Student: What surface does this nanobody cover on its target, a PilZ domain-containing protein from Stutzerimonas?

The target sequence is: MSDERRQQQRLPIPVTLEVFDASSGERLGRVVDLSLGGFMLLSEQPQTEGAHRCRITRIPPSVGLEELILGTECLWSRAGADDRHHWSGFHFDDLDEAQHLHLQALLECFSHTP

The starting nanobody is: QVQLVESGGGLVQSGDSLRLSCTASGRLSEIAFAGWYRQAPGKRRELVADINRGGITSYADSVKGRFTISRDNTKDTVYLQMNSLKPEDTAVYYCNALRYYGSGDYWGKGTQVTVSS

Here is the predicted structure of the unmutated complex.
Amino acid sequence: MSDERRQQQRLPIPVTLEVFDASSGERLGRVVDLSLGGFMLLSEQPQTEGAHRCRITRIPPSVGLEELILGTECLWSRAGADDRHHWSGFHFDDLDEAQHLHLQALLECFSHTP
Amino acid sequence: QVQLVESGGGLVQSGDSLRLSCTASGRLSEIAFAGWYRQAPGKRRELVADINRGGITSYADSVKGRFTISRDNTKDTVYLQMNSLKPEDTAVYYCNALRYYGSGDYWGKGTQVTVSS
């Protein structure tokens, strides 16, 4: 049972990471660009500049984490040309060694197509 | 520190196509967001197309299906392909970029597009 489901889950499935504010529990949006220095969020609402503790979820099981909680700073937020979506840039606060390794593993699994 | 240079504007007839280019003086891969704005005489500057570093795009309703934004990081260039041009598209077109870790926007000087009937 679990072996067949694991084989099925190993097929190329697009990774969609969801971000929540760790303090309020509010869903902020989904990750559309990720690096060791930060991420870009796509959301239906503008984001407030400044400090956010972000909870990154929907992490693929292969990474070995249910979620990743990181301190961040929202540097900018702006409406897209369609007036329905917002783009926001987040910078990670200082990462310890464990957080850095987890983020690297996540980057290897993160998939998005231009 | 980042300089943006637009090119490709001109005078064309209704129904024609133009391709605008915006070349960055730094690495385009450091640009988190790039966009094309336009300003027609007597109107506010409006965002018509945008693209993030990963290639996700959005468009104003007035240009959907006619305009396509793209980027080529090897040439540090963002493009706007404008097809089926209309006189209403006449404007100065400005390239805009925002870095991940920088402050403020960077703007080009603009390029004129004039569409005659």

Tutor: Mostly beta strands, bearing the target's Val32, Asp33, Phe39, Met40, Trp76, Arg78, Trp87 and His91, along with loops at Gly37 and from Gly80 to Asp82. Numbering is sequential along each chain, with no antibody scheme. All structures and binding changes here are computed, and none is confirmed by measurement.

Student: The first step puts phenylalanine in place of the binder's Ser58. What does that serine do?

Tutor: From CDR2, it hydrogen bonds to the backbone of the target's Ala81 and rests against Asp82. The mutation makes predicted binding far weaker, and no reliable pose emerges. Phenylalanine lacks the hydroxyl and is probably too bulky beside this loop.

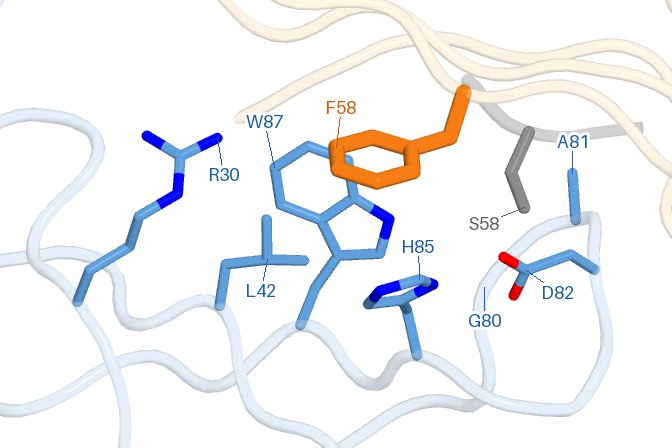
Phenylalanine in place of Ser58 near Gly80, Ala81 and Asp82, with the old side chain gray, the new one orange and target residues blue. In every panel, a dashed line is a polar contact in that particular model; the discussion ignores those that don't recur across predictions.

Student: What about arginine in place of the binder's Tyr100, in CDR3?

Tutor: The tyrosine hydrogen bonds to the target's Asp33 and lies against it and Phe39. The variant ranks about the same, so the starting design stays. Arginine forms a salt bridge with Asp33 and bonds to the Leu34 backbone, but leaves Phe39. Those changes may roughly cancel.

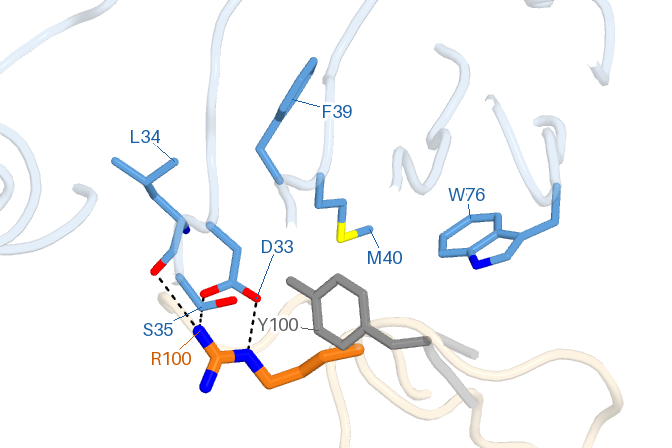
Arginine in place of Tyr100, with the target's Asp33, Leu34 and Phe39.

Student: And valine in place of the binder's Ala34, together with leucine in place of Tyr100?

Tutor: Ala34, in CDR1, has no steady target contact, while Tyr100 meets Asp33 and Phe39. This is a far better predicted binder and becomes the best design so far. Leu100 nestles against the target's Phe39 and Met40, and its backbone bonds to Trp76. The binder's Asp50 also gains contact with Trp87, and Asn52 bonds to the backbone of the target's Val32. Leucine plausibly suits the nonpolar patch, but Val34, though still without steady contact, could contribute from within the nanobody.

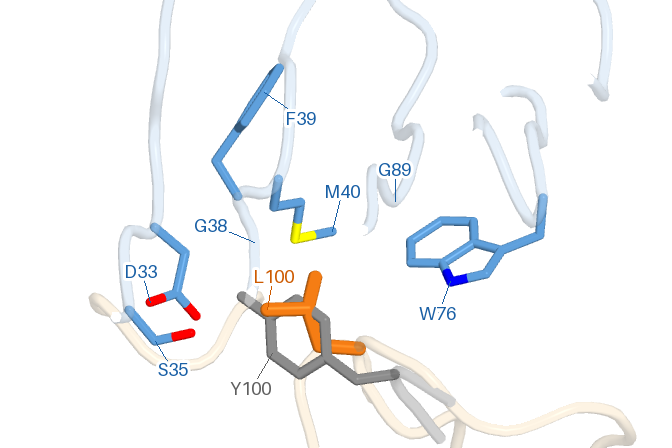
Leucine in place of Tyr100, with the target's Phe39, Met40 and Trp76.

Student: What happens with leucine in place of the neighboring Tyr101?

Tutor: That tyrosine now hydrogen bonds to the target's Ser35 and touches Gly37, Gly38 and His91. Predicted binding is stronger, and the mutation is carried forward. Leucine keeps Gly37 and His91 and adds the target's Leu75, suggesting that nonpolar contact here outweighs the lost hydrogen bond.

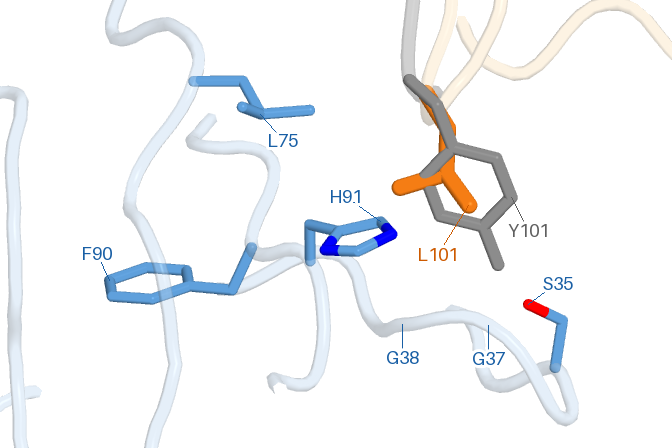
Leucine in place of Tyr101, with the target's Ser35, Gly37, Leu75 and His91.

Student: How does phenylalanine in place of Ser58 fare in this background?

Tutor: The binder's serine still bonds to the target's Ala81 backbone and touches Asp82. The variant ranks far worse than the best design so far, again without a dependable pose. The changes in CDR3 apparently do nothing to accommodate a ring here.

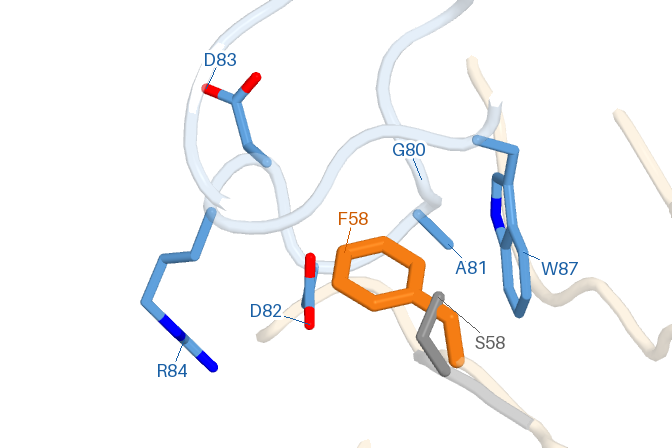
Phenylalanine in place of Ser58, overlaid on the earlier pose, near the target's Ala81 and Asp82.

Student: What about leucine in place of the binder's Asp50?

Tutor: This CDR2 aspartate hydrogen bonds to the target's Ala81 backbone and to Trp87, which it also packs against. The mutation is predicted to be very harmful, leaving the pose uncertain. Leucine is similar in size, but its side chain cannot accept hydrogen bonds, which is the likely problem.

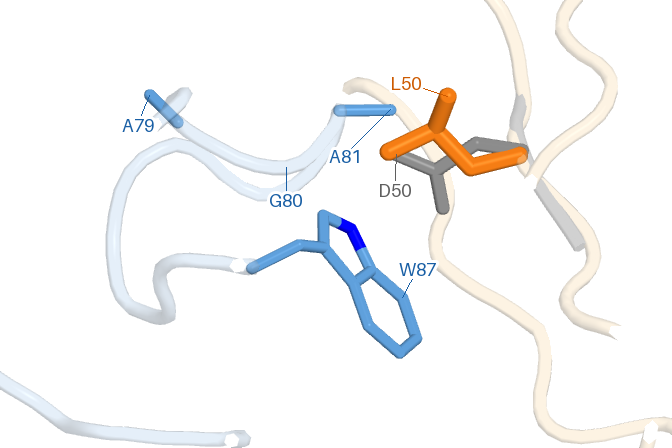
Leucine in place of Asp50, overlaid on the earlier pose, with the target's Ala81 and Trp87.

Student: And aspartate in place of the binder's Leu98?

Tutor: Leu98, in CDR3, rests on the target's Trp76. The variant is a poorer predicted binder. Aspartate loses that contact and only grazes Arg78, so a nearby opposite charge seems a poor substitute for covering the tryptophan ring.

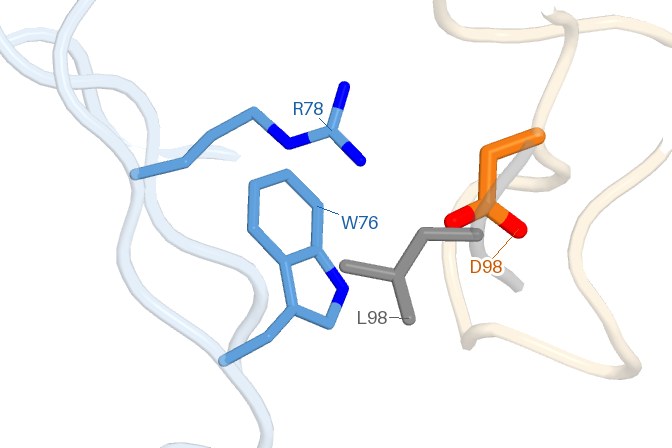
Aspartate in place of Leu98, with the target's Trp76 and Arg78.

Student: What does valine in place of the binder's Gly54 do?

Tutor: This CDR2 glycine only brushes the target's His112. Predicted binding is far weaker. Valine hardly reaches the target's Val32, while the binder's Asp50 stops packing against Trp87, and Asn52 loses its bond to Val32 and gains contact with Met40. Perhaps the loop needs a backbone shape that glycine adopts easily and valine resists.

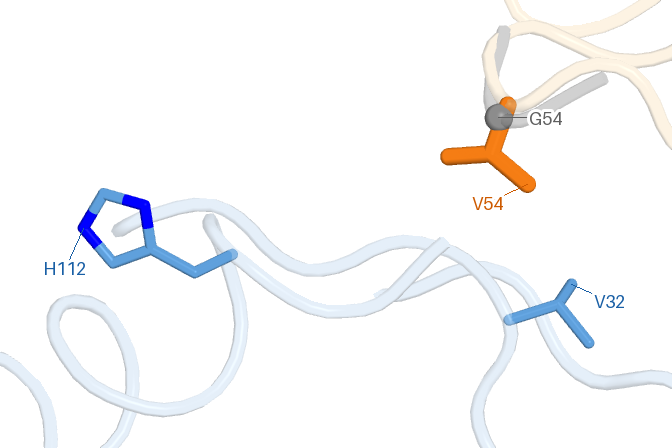
Valine in place of Gly54, with the target's Val32 and His112.

Student: Suppose the binder has aspartate in place of Ser58 and tyrosine in place of Leu100?

Tutor: Ser58 holds the target's loop at Ala81 and Asp82, and Leu100 meets Phe39, Met40 and Trp76. The pair is far inferior by the score, with no trustworthy pose. Asp58 might repel the target's Asp82, and tyrosine might fit the nonpolar patch less well, but this step cannot separate them.

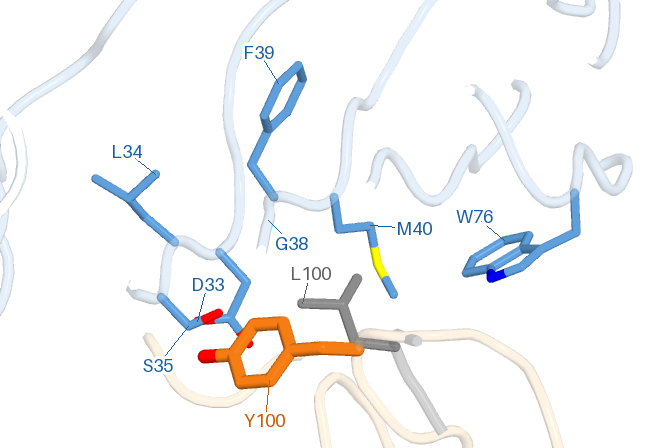
Tyrosine in place of Leu100, with the target's Asp33, Phe39 and Met40.

Student: How about phenylalanine in place of the binder's Ile56, with glutamine in place of Leu101?

Tutor: Ile56, in CDR2, lies against the target's Val32 and Trp87, and Leu101 against Gly37, Leu75 and His91. This ranks far worse. Phe56 keeps both partners, whereas Gln101 retains only Gly37. Lost nonpolar contact at 101 is a plausible cause, though the larger ring at 56 may also cost something.

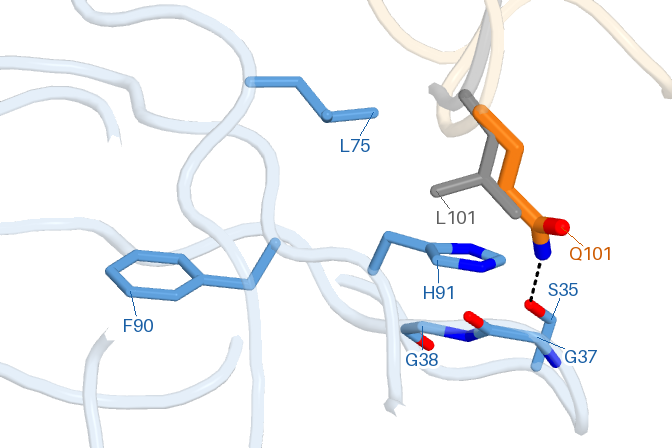
Glutamine in place of Leu101, with the target's Gly37, Leu75 and His91.

Student: And isoleucine in place of the binder's Arg53, with arginine in place of Tyr59?

Tutor: Both are in CDR2. Arg53 forms a salt bridge with the target's Asp33, while Tyr59 skims Ala81 and Asp82. Together the mutations are predicted to be very harmful. Ile53 touches Asp33 without pairing its charge, and Arg59 stays peripheral. The binder's Asp50 also loses its packing against Trp87, and Asn52 its bond to Val32. The missing salt bridge is a reasonable suspect, though neither mutation is tested alone.

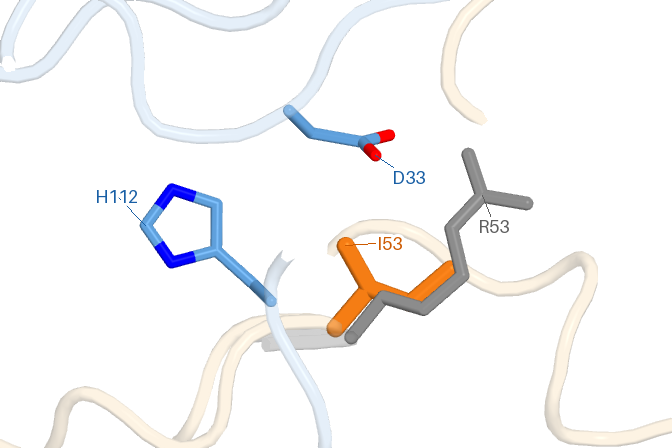
Isoleucine in place of Arg53, with the target's Asp33 and His112.

Student: What about tryptophan in place of the binder's Asp105?

Tutor: This CDR3 aspartate makes a salt bridge with the target's Arg78. The result is a far poorer predicted binder. Tryptophan lies against Arg78 and Trp87, and the pose shifts. Added bulk apparently cannot replace the charge pair and may push the nanobody out of position.

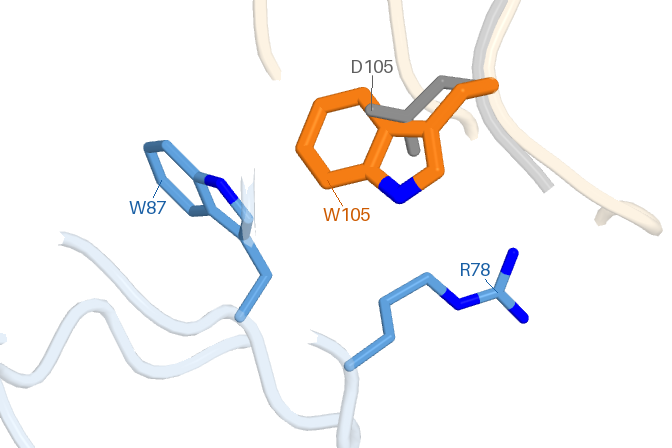
Tryptophan in place of Asp105, with the two models overlaid, beside the target's Arg78 and Trp87.

Student: And leucine in place of the binder's Phe33?

Tutor: Phe33, in CDR1, sits against the target's Arg78 and Trp87. The variant is superior by the score and becomes the best design so far. Leucine keeps both contacts, and the binder's Leu98 now reaches Arg78 too. A smaller side chain may let its neighbors settle more closely.

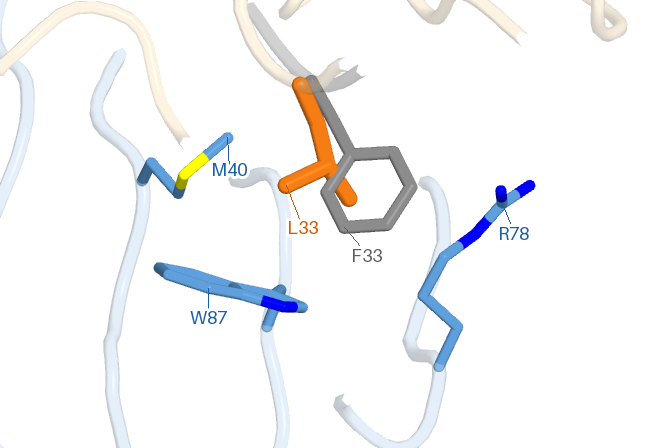
Leucine in place of Phe33, with the target's Met40, Arg78 and Trp87.

Student: What does leucine in place of the binder's Tyr59 do?

Tutor: The tyrosine makes only glancing contact with the target's Ala81 and Asp82. The mutation is predicted to be harmless, but brings no gain and is not kept. Leucine is just as peripheral, which probably explains the tolerance, although a backbone bond between the binder's Ala60 and the target's Ala81 disappears.

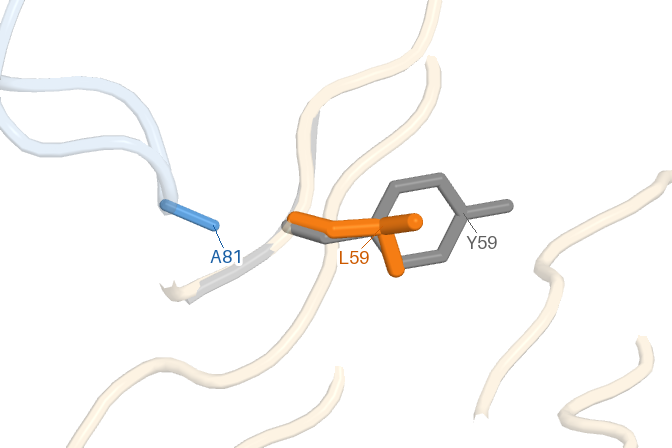
Leucine in place of Tyr59, beside the target's Ala81.

Student: How about isoleucine in place of the binder's Asp50, with asparagine in place of Leu101?

Tutor: Asp50 bonds to the target's Ala81 and Trp87, and Leu101 touches Gly37, Leu75 and His91. Predicted binding is far weaker, and no convincing pose is found. Either mutation could be responsible, since one removes hydrogen bond acceptors and the other puts a polar group at a largely nonpolar contact.

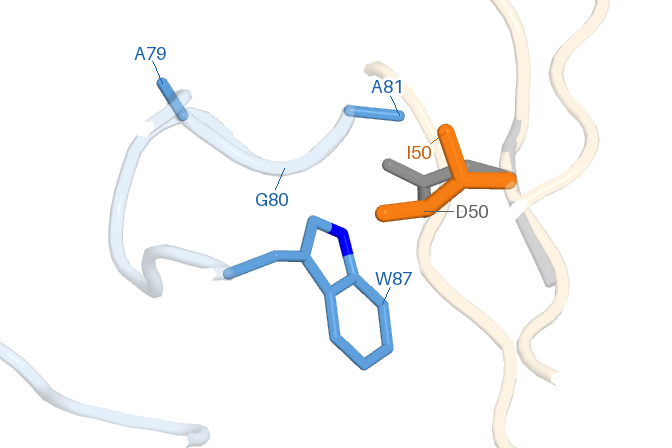
Isoleucine in place of Asp50, overlaid on the earlier pose, with the target's Ala81 and Trp87.

Student: And histidine in place of the binder's Asn52, with isoleucine in place of Leu100?

Tutor: Asn52, in CDR2, bonds to the target's Val32 backbone and touches Trp87. Leu100 lies on Phe39 and Met40, its backbone bonded to Trp76. The pair ranks far worse. Yet all those contacts survive, both new residues reach Asp33, and histidine also packs against Val32 and Met40. The contacts do not explain this result.

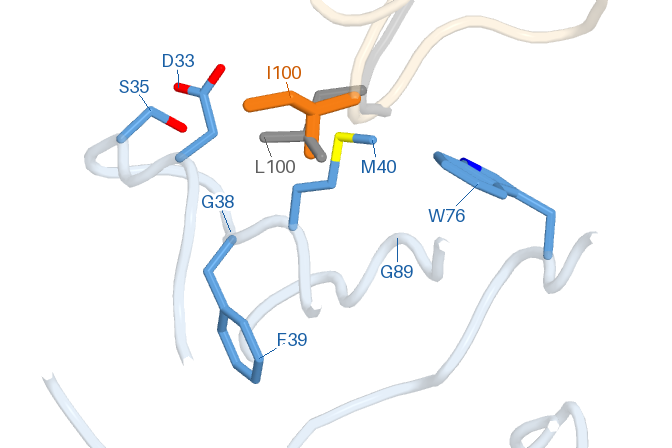
Isoleucine in place of Leu100, with the target's Asp33, Phe39, Met40 and Trp76.

Student: What about tyrosine in place of both Leu98 and Leu100 in the binder?

Tutor: Leu98 covers the target's Trp76 and Arg78, and Leu100 meets Phe39, Met40 and Trp76. This variant is inferior by the score. Tyr98 keeps its partners, but Tyr100 trades its own for contacts with Asp33 and hydrogen bonds to Leu34, Ser35 and Gly38. Among other shifts, the binder's Asn96 loses its bond to Arg78, and Leu101 leaves Leu75. The new polar contacts may not repay those losses, though either tyrosine could contribute.

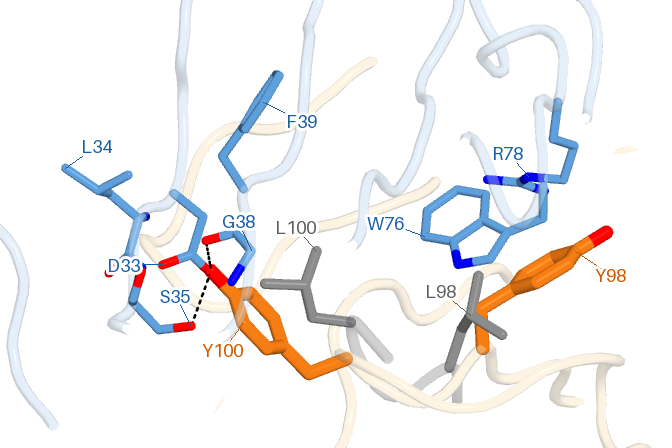
Tyrosines in place of Leu98 and Leu100, with the target's Ser35, Phe39, Trp76 and Arg78.

Student: And phenylalanine in place of the binder's Asp50, with methionine in place of Leu101?

Tutor: Asp50 has its hydrogen bonds to the target's Ala81 and Trp87, and Leu101 its contacts with Gly37, Leu75 and His91. This is a far poorer predicted binder. The nanobody adopts a different pose, with Phe50 against Val32, Leu42 and Trp87, and Met101 scarcely reaching Leu75. Losing the aspartate's bonds would fit the other variants at 50, but methionine may share the blame.

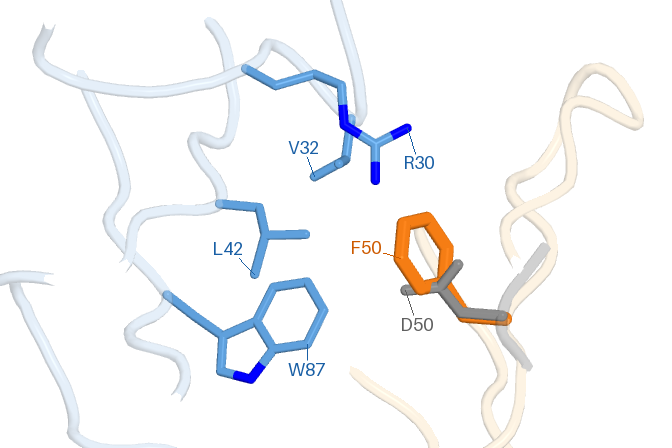
Phenylalanine in place of Asp50, with the two models overlaid, near the target's Val32, Leu42 and Trp87.

Student: Which design comes out best overall?

Tutor: The one with leucine in place of Phe33, Tyr100 and Tyr101, and valine in place of Ala34. Its predicted binding is far stronger than that of the starting design, and its interface is modelled with confidence.

Its sequence is: QVQLVESGGGLVQSGDSLRLSCTASGRLSEIALVGWYRQAPGKRRELVADINRGGITSYADSVKGRFTISRDNTKDTVYLQMNSLKPEDTAVYYCNALRLLGSGDYWGKGTQVTVSS

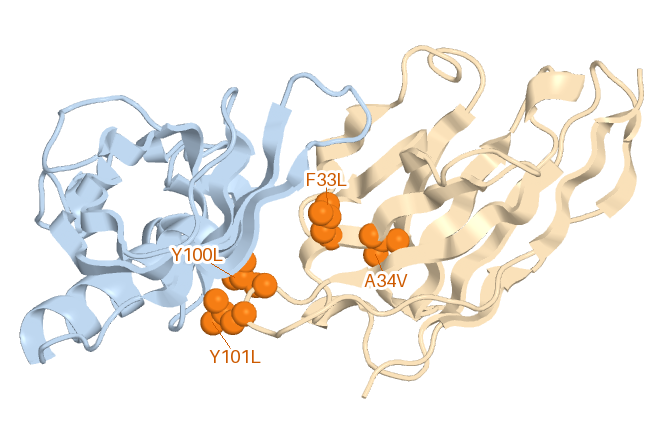
The whole final complex, with the target pale blue, the binder pale orange and side chains that differ from the start as orange spheres.

Student: So what does this target want from a binder?

Tutor: The predictions favor medium-sized nonpolar side chains over its strands. Leucine suits binder position 33 against Arg78 and Trp87, 98 against Trp76 and Arg78, and 101 against Leu75 and His91. It also appears to suit 100, against Phe39 and Met40, though that gain comes jointly with Val34.

They also favor keeping the binder's polar anchors: Asp50 bonded to Ala81 and Trp87, Ser58 bonded to Ala81, and Asp105 paired with Arg78. The case for Arg53, Asn52 and Ile56 is less direct, because they change only alongside other residues. Position 59 tolerates leucine.

The predictions argue against nonpolar replacements at 50, large rings at 58 or 105, valine at the Gly54 position, aspartate at 98 and probably polar amides at 101. Extra contacts alone are no assurance of stronger predicted binding.